Side chains at the interface of a minibinder for Ribonuclease H

Our target is Ribonuclease H, with this sequence: MAYRPVPMPAAARPRRRPSPKLAGALPEVRPGEVVIWTDGACQGNPGPGGWAAILADDAGAVVAERSGGSPATTNNIMEMTAALEGLRALPAGARAVVVTDSRYLHDGMTSWLAGWKKRGWKTAGGDPVKNQELWQALEAEAGRLAQVRWHWVRGHVGTELNERADQLAVAAAAAAAGRD

The minibinder we start from reads: MSRSERRKRRKFEREQRKLERQQGRAFVRYLKSLENNKNNKKGGGYDKKLAKKYLKKFKKQMKKLAKKFKKLEKKYGLKVDSDVYDYLRGARQ

Computed backbone of the complex, before any changes:
Amino acid sequence: MAYRPVPMPAAARPRRRPSPKLAGALPEVRPGEVVIWTDGACQGNPGPGGWAAILADDAGAVVAERSGGSPATTNNIMEMTAALEGLRALPAGARAVVVTDSRYLHDGMTSWLAGWKKRGWKTAGGDPVKNQELWQALEAEAGRLAQVRWHWVRGHVGTELNERADQLAVAAAAAAAGRD
Amino acid sequence: MSRSERRKRRKFEREQRKLERQQGRAFVRYLKSLENNKNNKKGGGYDKKLAKKYLKKFKKQMKKLAKKFKKLEKKYGLKVDSDVYDYLRGARQ
């Protein structure tokens, strides 16, 4: 998404021509897919954090929302948890696209898993892969569904559902901070 | 915190953001390269050898960035978030 979908001031009507597709743009939703909008937030890294997943049908109607928090976590863990819980909310046989602004989550699920499994969950440098249990849970939950696509978006893309997921994640982080 | 320490921290943060932007640009170029792979004239499809070439180039860039982040930490005596290094280690394999 080259532009933030956040509404422009009324006087600044954008002139729209079809533009070249840019990396990080909104996904093209396929018929029958559920779109899982994810976000994670932390009040320190590490620190109290929150995550949210908003599930929408292929017409954009919200069909489910999930959120939660942790008093001590990281941004990467919250982004992974949002995706995991979003996938868990779907029945076997569903087709989904997970939308994330996390390069870590996206590249892990689309590029790094095969090498990690081949090396017994060690990096190329020989160190244990961090967050191994979450990566394994993500692979298992994605495998339960008929199809999962992973779509990266640029940060600060201001669609209604992106902003809603952010608000839920931030609220969950604040709630987790208050429990201490 | 002293004025001198606040200045040092702000300068570190500006330089860190520059490296993060370099990382982001490299990632975007890599994604665009994969998209353009579909337009390969070798008979209508994804070229696996070309994809491996793009991945190798991206990995090399991530190695260079990891070294730059370490140099930045050394220069200021400050630490970059571990999440940054988690990504860079994954991206280099």
């Amino acid at each position: 998404m080259a532009y933030r979908p956040v509404p422009m001031p009324a006087a600044a009507r954008p002139r729209r021509r079809p533009s070249p597709k840019l990396a990080g743009a909104l996904p093209e939703v396929r018929p029958g897919e559920v779109v899982i909008w994810t976000d994670g937030a932390c009040q320190g890294n590490p620190g109290p954090g929150g995550w949210a997943a908003i599930l929408a049908d292929d017409a954009g109607a919200v069909v489910a929302e999930r959120s939660g928090g942790s008093p001590a976590t990281t941004n990467n863990i919250m982004e992974m948890t949002a995706a995991l819980e979003g996938l868990r909310a779907l029945p076997a046989g569903a087709r989904a696209v997970v939308v994330t602004d996390s390069r870590y989550l996206h590249d892990g699920m689309t590029s790094w898993l095969a090498g990690w499994k081949k090396r017994g969950w060690k990096t190329a440098g020989g160190d244990p892969v961090k967050n191994q249990e979450l990566w394994q849970a993500l692979e298992a939950e994605a495998g339960r569904l008929a199809q999962v696509r992973w779509h990266w978006v640029r940060g600060h893309v201001g669609t209604e559902l992106n902003e809603r997921a952010d608000q839920l994640a931030v609220a969950a982080a604040a709630a987790a901070a208050g429990r201490d | 915190m002293s004025r001198s320490e606040r200045r040092k921290r702000r300068k570190f943060e500006r330089e860190q953001r520059k490296l993060e932007r370099q990382q982001g640009r490299a990632f975007v170029r890599y994604l665009k390269s994969l998209e353009n792979n579909k337009n390969n004239k070798k008979g209508g499809g994804y070229d696996k050898k070309l994809a491996k070439k793009y991945l190798k180039k991206f990995k090399k860039q991530m190695k260079k960035l990891a070294k730059k982040f370490k140099k930045l930490e050394k220069k200021y005596g400050l630490k970059v978030d571990s999440d940054v290094y988690d990504y860079l280690r994954g991206a280099r394999q």

Every structure and every verdict on binding here comes from computation, and none of it has been measured.

We begin with Gly90→Pro, in the binder's third helix, which is predicted to make it far less sticky toward the target. The backbone of Gly90 hydrogen-bonds to the target's Trp112, whereas with proline the binder cannot be placed with any confidence. Proline lacks an amide hydrogen and tends to distort helices, so it probably disrupts this close backbone approach. The starting design remains the reference, meaning the best design so far, on which each new mutation is made.

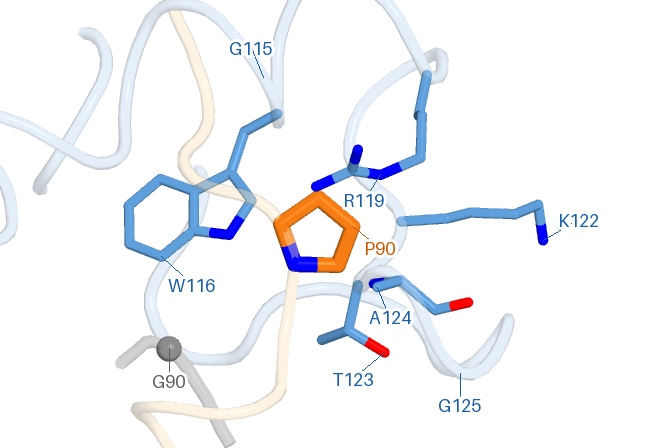
Gly90→Pro is laid onto the reference pose near target Trp116, Arg119 and Thr123, with the old residue gray, the new one orange and the target's residues blue. These views use one predicted model apiece and draw its polar contacts as dashes; the text follows the consensus of the predictions, so the two can differ.

Phe27→His, in the first helix, is worth a look because it improves predicted binding. Phenylalanine rests against the target's Arg103, Asp107 and Trp152. Histidine still lies against Arg103 and Trp152, but it also hydrogen-bonds to Asp107, and elsewhere the binder's Gln93 gains contact with target Trp112. A flat ring with polar nitrogens seems well matched to this partly aromatic, partly charged patch. We carry His27 forward.

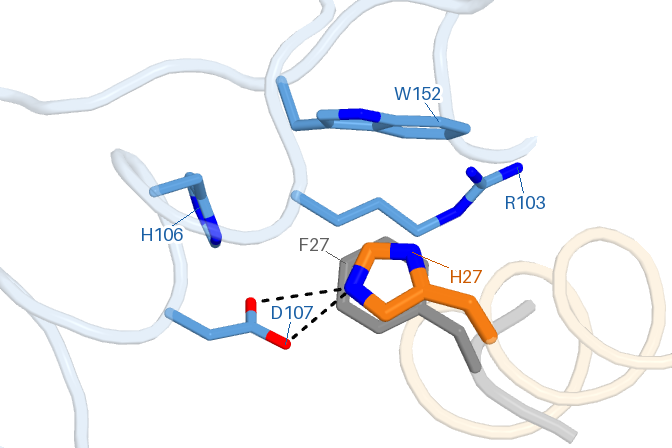
Phe27→His is shown with target Arg103, His106, Asp107 and Trp152.

Back in the third helix, Ala91→Glu is expected to weaken binding greatly. Alanine sits against the target's Trp112, while glutamate finds no lasting partner. The binder shifts, losing the hydrogen bonds from its Gly90 and Gln93 to Trp112, and from Gln93 to target Arg119. A longer, charged side chain apparently cannot fit where a methyl group meets tryptophan, so we keep alanine.

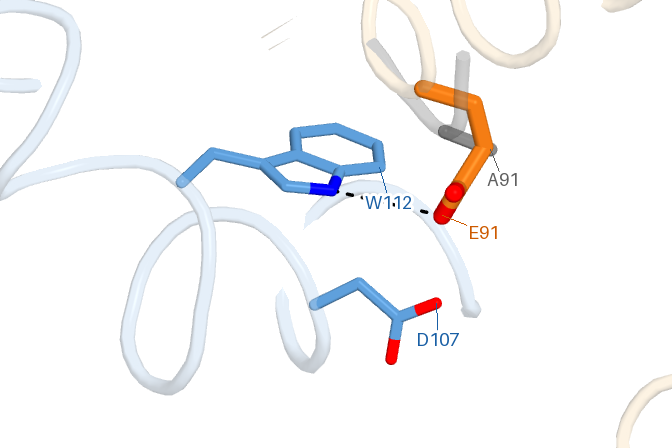
Ala91→Glu appears beside target Asp107 and Trp112.

For Ser4→Glu, near the start of the first helix, the model reports essentially unaltered binding. Neither residue stays in touch with the target, so the added charge presumably has little to act on. The reference is unchanged.

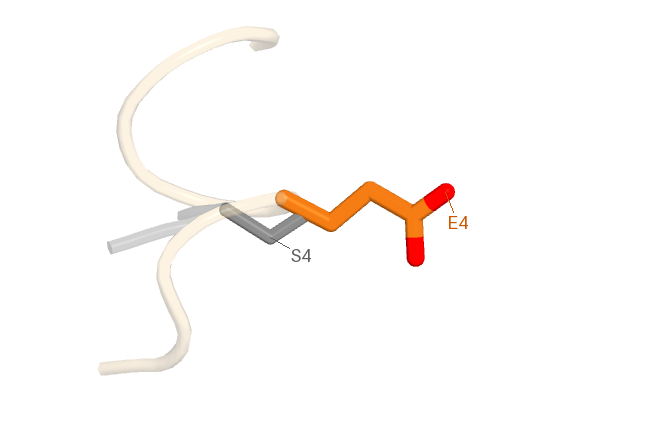
Ser4→Glu is shown with no target residue near enough to draw.

The next round tries Arg89→Glu in the third helix, and next to the reference this variant is predicted to bind better. Arginine holds a positive charge close to the target's Lys130, which is also positive. Glutamate removes that pairing and settles against target Thr123, forming a hydrogen bond. Both the relief of repulsion and the new contact may help, and this mutation cannot separate them. Glu89 joins His27 in the reference.

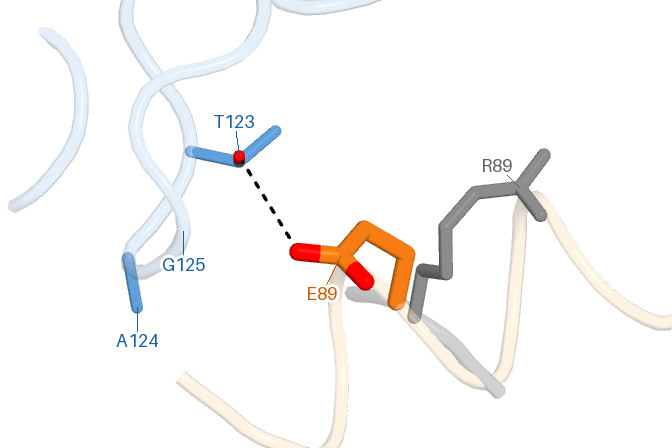
Arg89→Glu is drawn with target Thr123, Ala124 and Gly125.

When Asp83→Leu, also in the third helix, is computed against the reference, the outcome is strongly negative for binding. Aspartate hydrogen-bonds to the target's Asn45 and Asn76, including the Asn76 backbone. Leucine's side chain can make no such bonds and leans on target Asn75 instead. The binder moves, and although its first helix picks up contacts, its Asp86 loses a salt bridge to target Lys130. Asp83 looks like a polar anchor for the pose, and it stays.

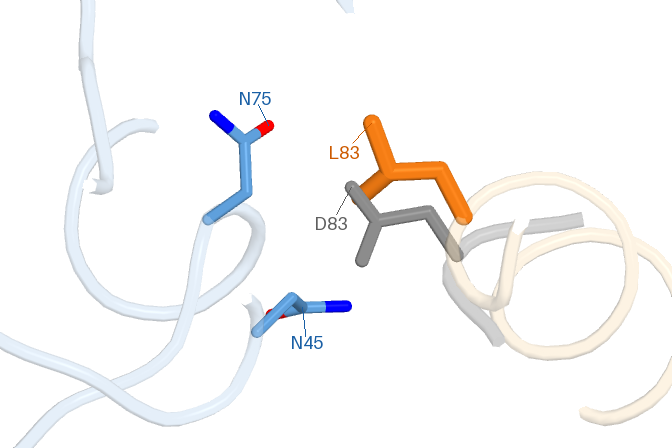
Asp83→Leu is shown near target Asn45 and Asn75, with the old binder laid onto the new pose.

Now Glu89→Gly renders the modelled binder much less sticky. Glutamate touches and hydrogen-bonds to the target's Thr123; with glycine, no reliable arrangement of the complex emerges. Glycine avoids the repulsion that arginine brings, so removing positive charge cannot be all that matters here. Losing the side chain, and placing a flexible glycine beside the binder's Gly90, may loosen the helix. We retain Glu89.

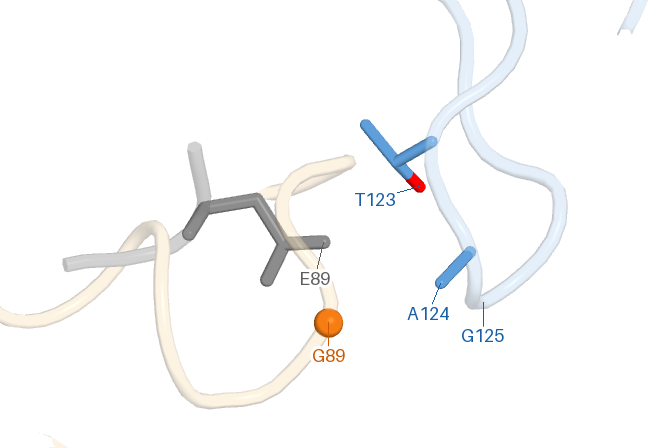
Glu89→Gly is laid onto the reference pose beside target Thr123, Ala124 and Gly125.

Gln93→Phe, at the binder's C-terminal tip, deserves a look because it impairs predicted binding. Glutamine hydrogen-bonds to the target's Trp116 and Arg119 and to the backbone of Trp112. Phenylalanine lies against target Ser111, Trp112 and Gly115, bonding to Arg119 only through its own backbone. The new packing apparently does not repay the loss of the amide's hydrogen bonds, and Gln93 remains.

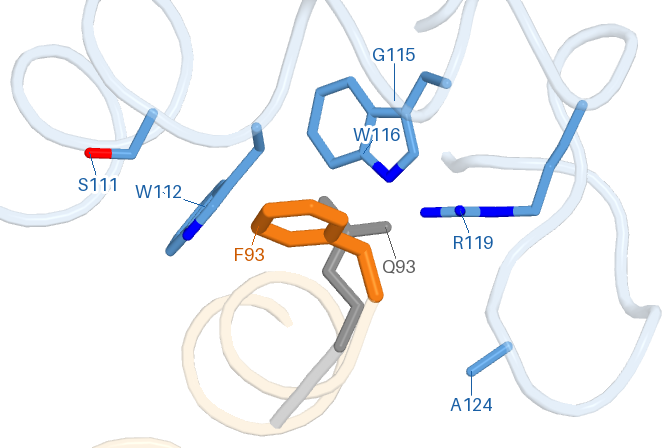
Gln93→Phe appears among target Ser111, Trp112, Gly115, Trp116 and Arg119.

In the first helix, Lys32→Thr is expected to improve binding. Lysine only grazes Leu22 and Ala23 in a loop of the target. Threonine nestles against Leu22 and hydrogen-bonds to the Ala23 backbone, while the binder's neighboring Leu31 gains contact with target His106. A short side chain bearing a hydroxyl probably suits this loop better than a long, flexible one. Thr32 enters the reference.

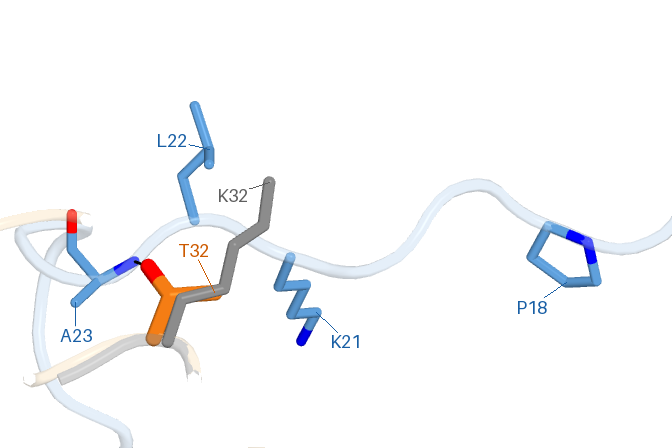
Lys32→Thr is shown with target Pro18, Lys21, Leu22 and Ala23.

For Tyr87→Arg, in the third helix, the model returns severely impaired binding. Tyrosine fits among the target's Arg103, Tyr104, Asp107 and Trp112, and hydrogen-bonds to Asp107. Arginine keeps only the contact with Arg103, bringing like charges together. Some contacts form elsewhere, but the hydrogen bonds from binder Asp81 to target Asn45 and from binder Gly90 to target Trp112 disappear. Lost ring packing and charge repulsion probably both contribute. Tyrosine stays.

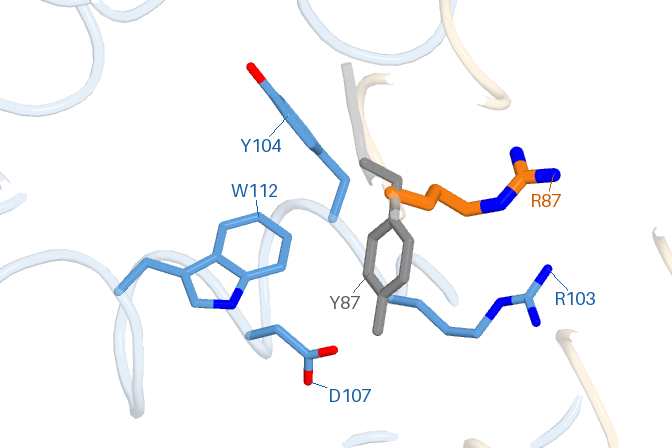
Tyr87→Arg is drawn among target Arg103, Tyr104, Asp107 and Trp112.

The following round takes its neighbor, Asp86→Glu, and compared with the reference the variant is predicted to bind about equally well. Both acids rest against the target's Tyr104 and Lys130. The longer glutamate gives up the salt bridge to Lys130 and gains a hydrogen bond to target Asn76, which looks like an even trade. The reference keeps Asp86.

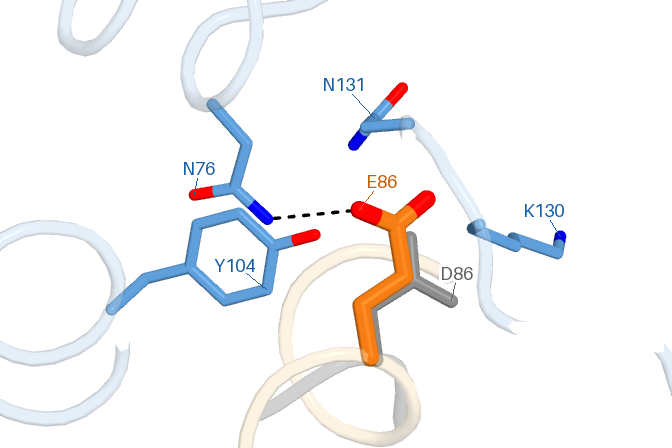
Asp86→Glu appears with target Asn76, Tyr104, Lys130 and Asn131.

Computed against the reference, Thr32→Ser comes out roughly flat for binding. Serine preserves both the contact with the target's Leu22 and the hydrogen bond to its Ala23 backbone, and binder Leu31 now touches Ala23 too. This suggests that the hydroxyl, which lysine lacks, matters more than threonine's methyl group. We continue with Thr32.

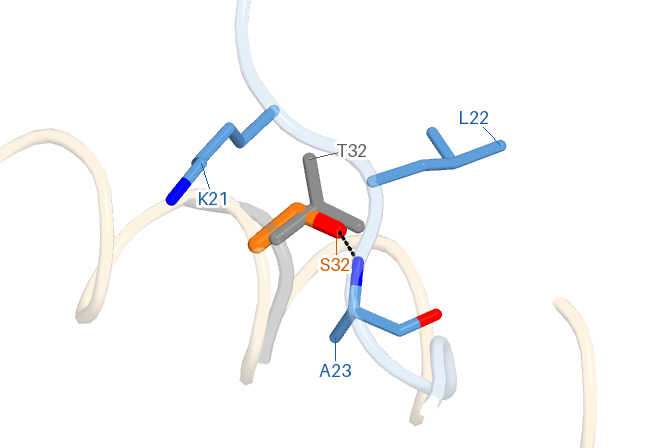
Thr32→Ser is shown beside target Lys21, Leu22 and Ala23.

Farther along the first helix, Asn36→Val leaves the modelled binder about as sticky as before. Asparagine just brushes the target's Lys21, and valine just brushes its Pro20. This position seems too peripheral for the swap from polar to hydrophobic to matter, and Asn36 is kept.

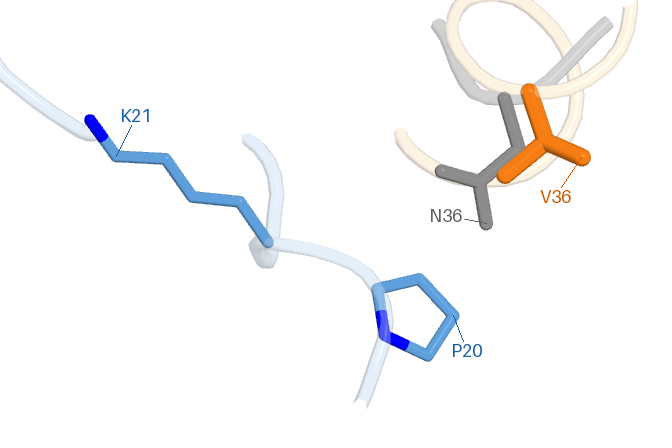
Asn36→Val is drawn near target Pro20 and Lys21.

His27→Asn merits a look because it sharply impairs predicted binding. Histidine lies against the target's Arg103, Asp107 and Trp152 and hydrogen-bonds to Asp107. Asparagine touches and bonds to Arg103 alone. The pose shifts, separating binder Leu31 from target His106 and binder Ala91 from target Trp112. Taken with phenylalanine, this suggests that position 27 benefits from a ring and a polar group together. His27 remains in the reference.

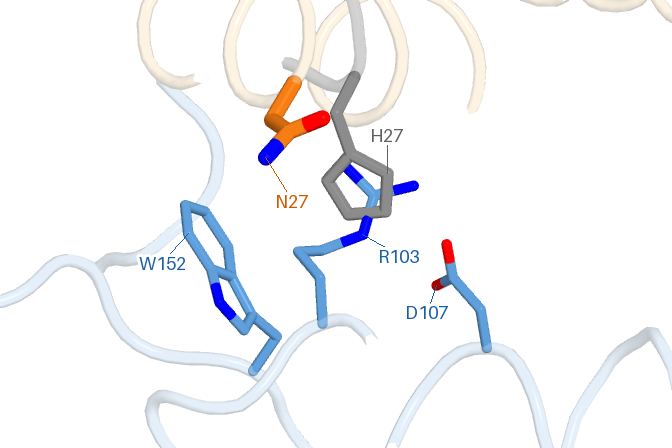
His27→Asn appears with target Arg103, Asp107 and Trp152.

At the binder's tip, Gln93→Trp is expected to weaken binding. Tryptophan lies against the target's Gly115, Trp116 and Arg119, but makes none of glutamine's hydrogen bonds to Trp116, Arg119 or the Trp112 backbone. As with phenylalanine, aromatic bulk seems a poor substitute for the amide, even beside the target's tryptophans. We keep Gln93.

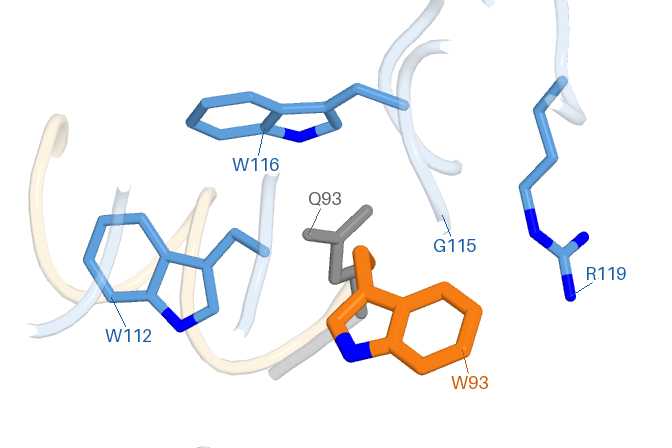
Gln93→Trp is shown with target Trp112, Gly115, Trp116 and Arg119.

The best design of the series carries Phe27→His, Lys32→Thr and Arg89→Glu. Its interface is modelled with confidence, and it is predicted to bind far better than the start.

Its sequence is: MSRSERRKRRKFEREQRKLERQQGRAHVRYLTSLENNKNNKKGGGYDKKLAKKYLKKFKKQMKKLAKKFKKLEKKYGLKVDSDVYDYLEGARQ

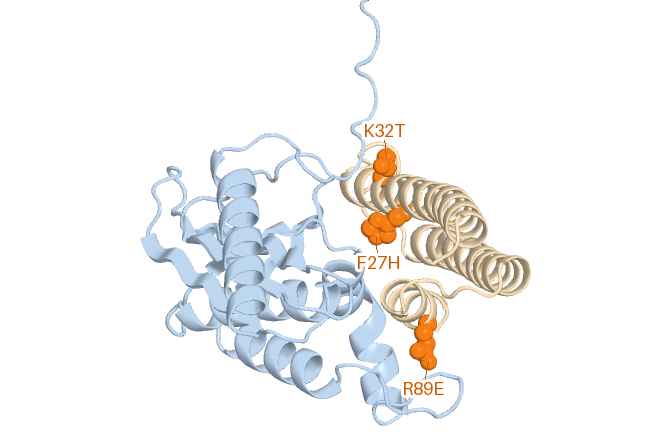
The whole final complex shows the target in pale blue and the binder in pale orange, with binder His27, Thr32 and Glu89 as orange spheres.

So what does this target want from a binder? Along the binder's first helix, the predictions favor a polar ring at position 27, able to lie against target Arg103 and Trp152 while bonding to Asp107, and a small hydroxyl side chain at 32 for the target's Leu22 and Ala23. Binder Val28 and Leu31 add hydrophobic contact with Trp152, though neither is varied here.

Along the third helix, they favor aspartate at 83 for target Asn45 and Asn76, either acid at 86 beside target Lys130, tyrosine at 87 between target Arg103 and Trp112, and glutamate at 89 against target Thr123. The binder's small Gly90 and Ala91 suit the close approach to Trp112, and its terminal Gln93 supplies hydrogen bonds to target Trp116 and Arg119.

The predictions argue against arginine facing the target's Arg103 or Lys130, proline at binder position 90, glycine at 89, glutamate at 91 and loss of the ring at 27. They also disfavor trading the hydrogen bonds at 83 or 93 for hydrophobic bulk: at those positions, the preferred side chain is one that matches the target's polar groups.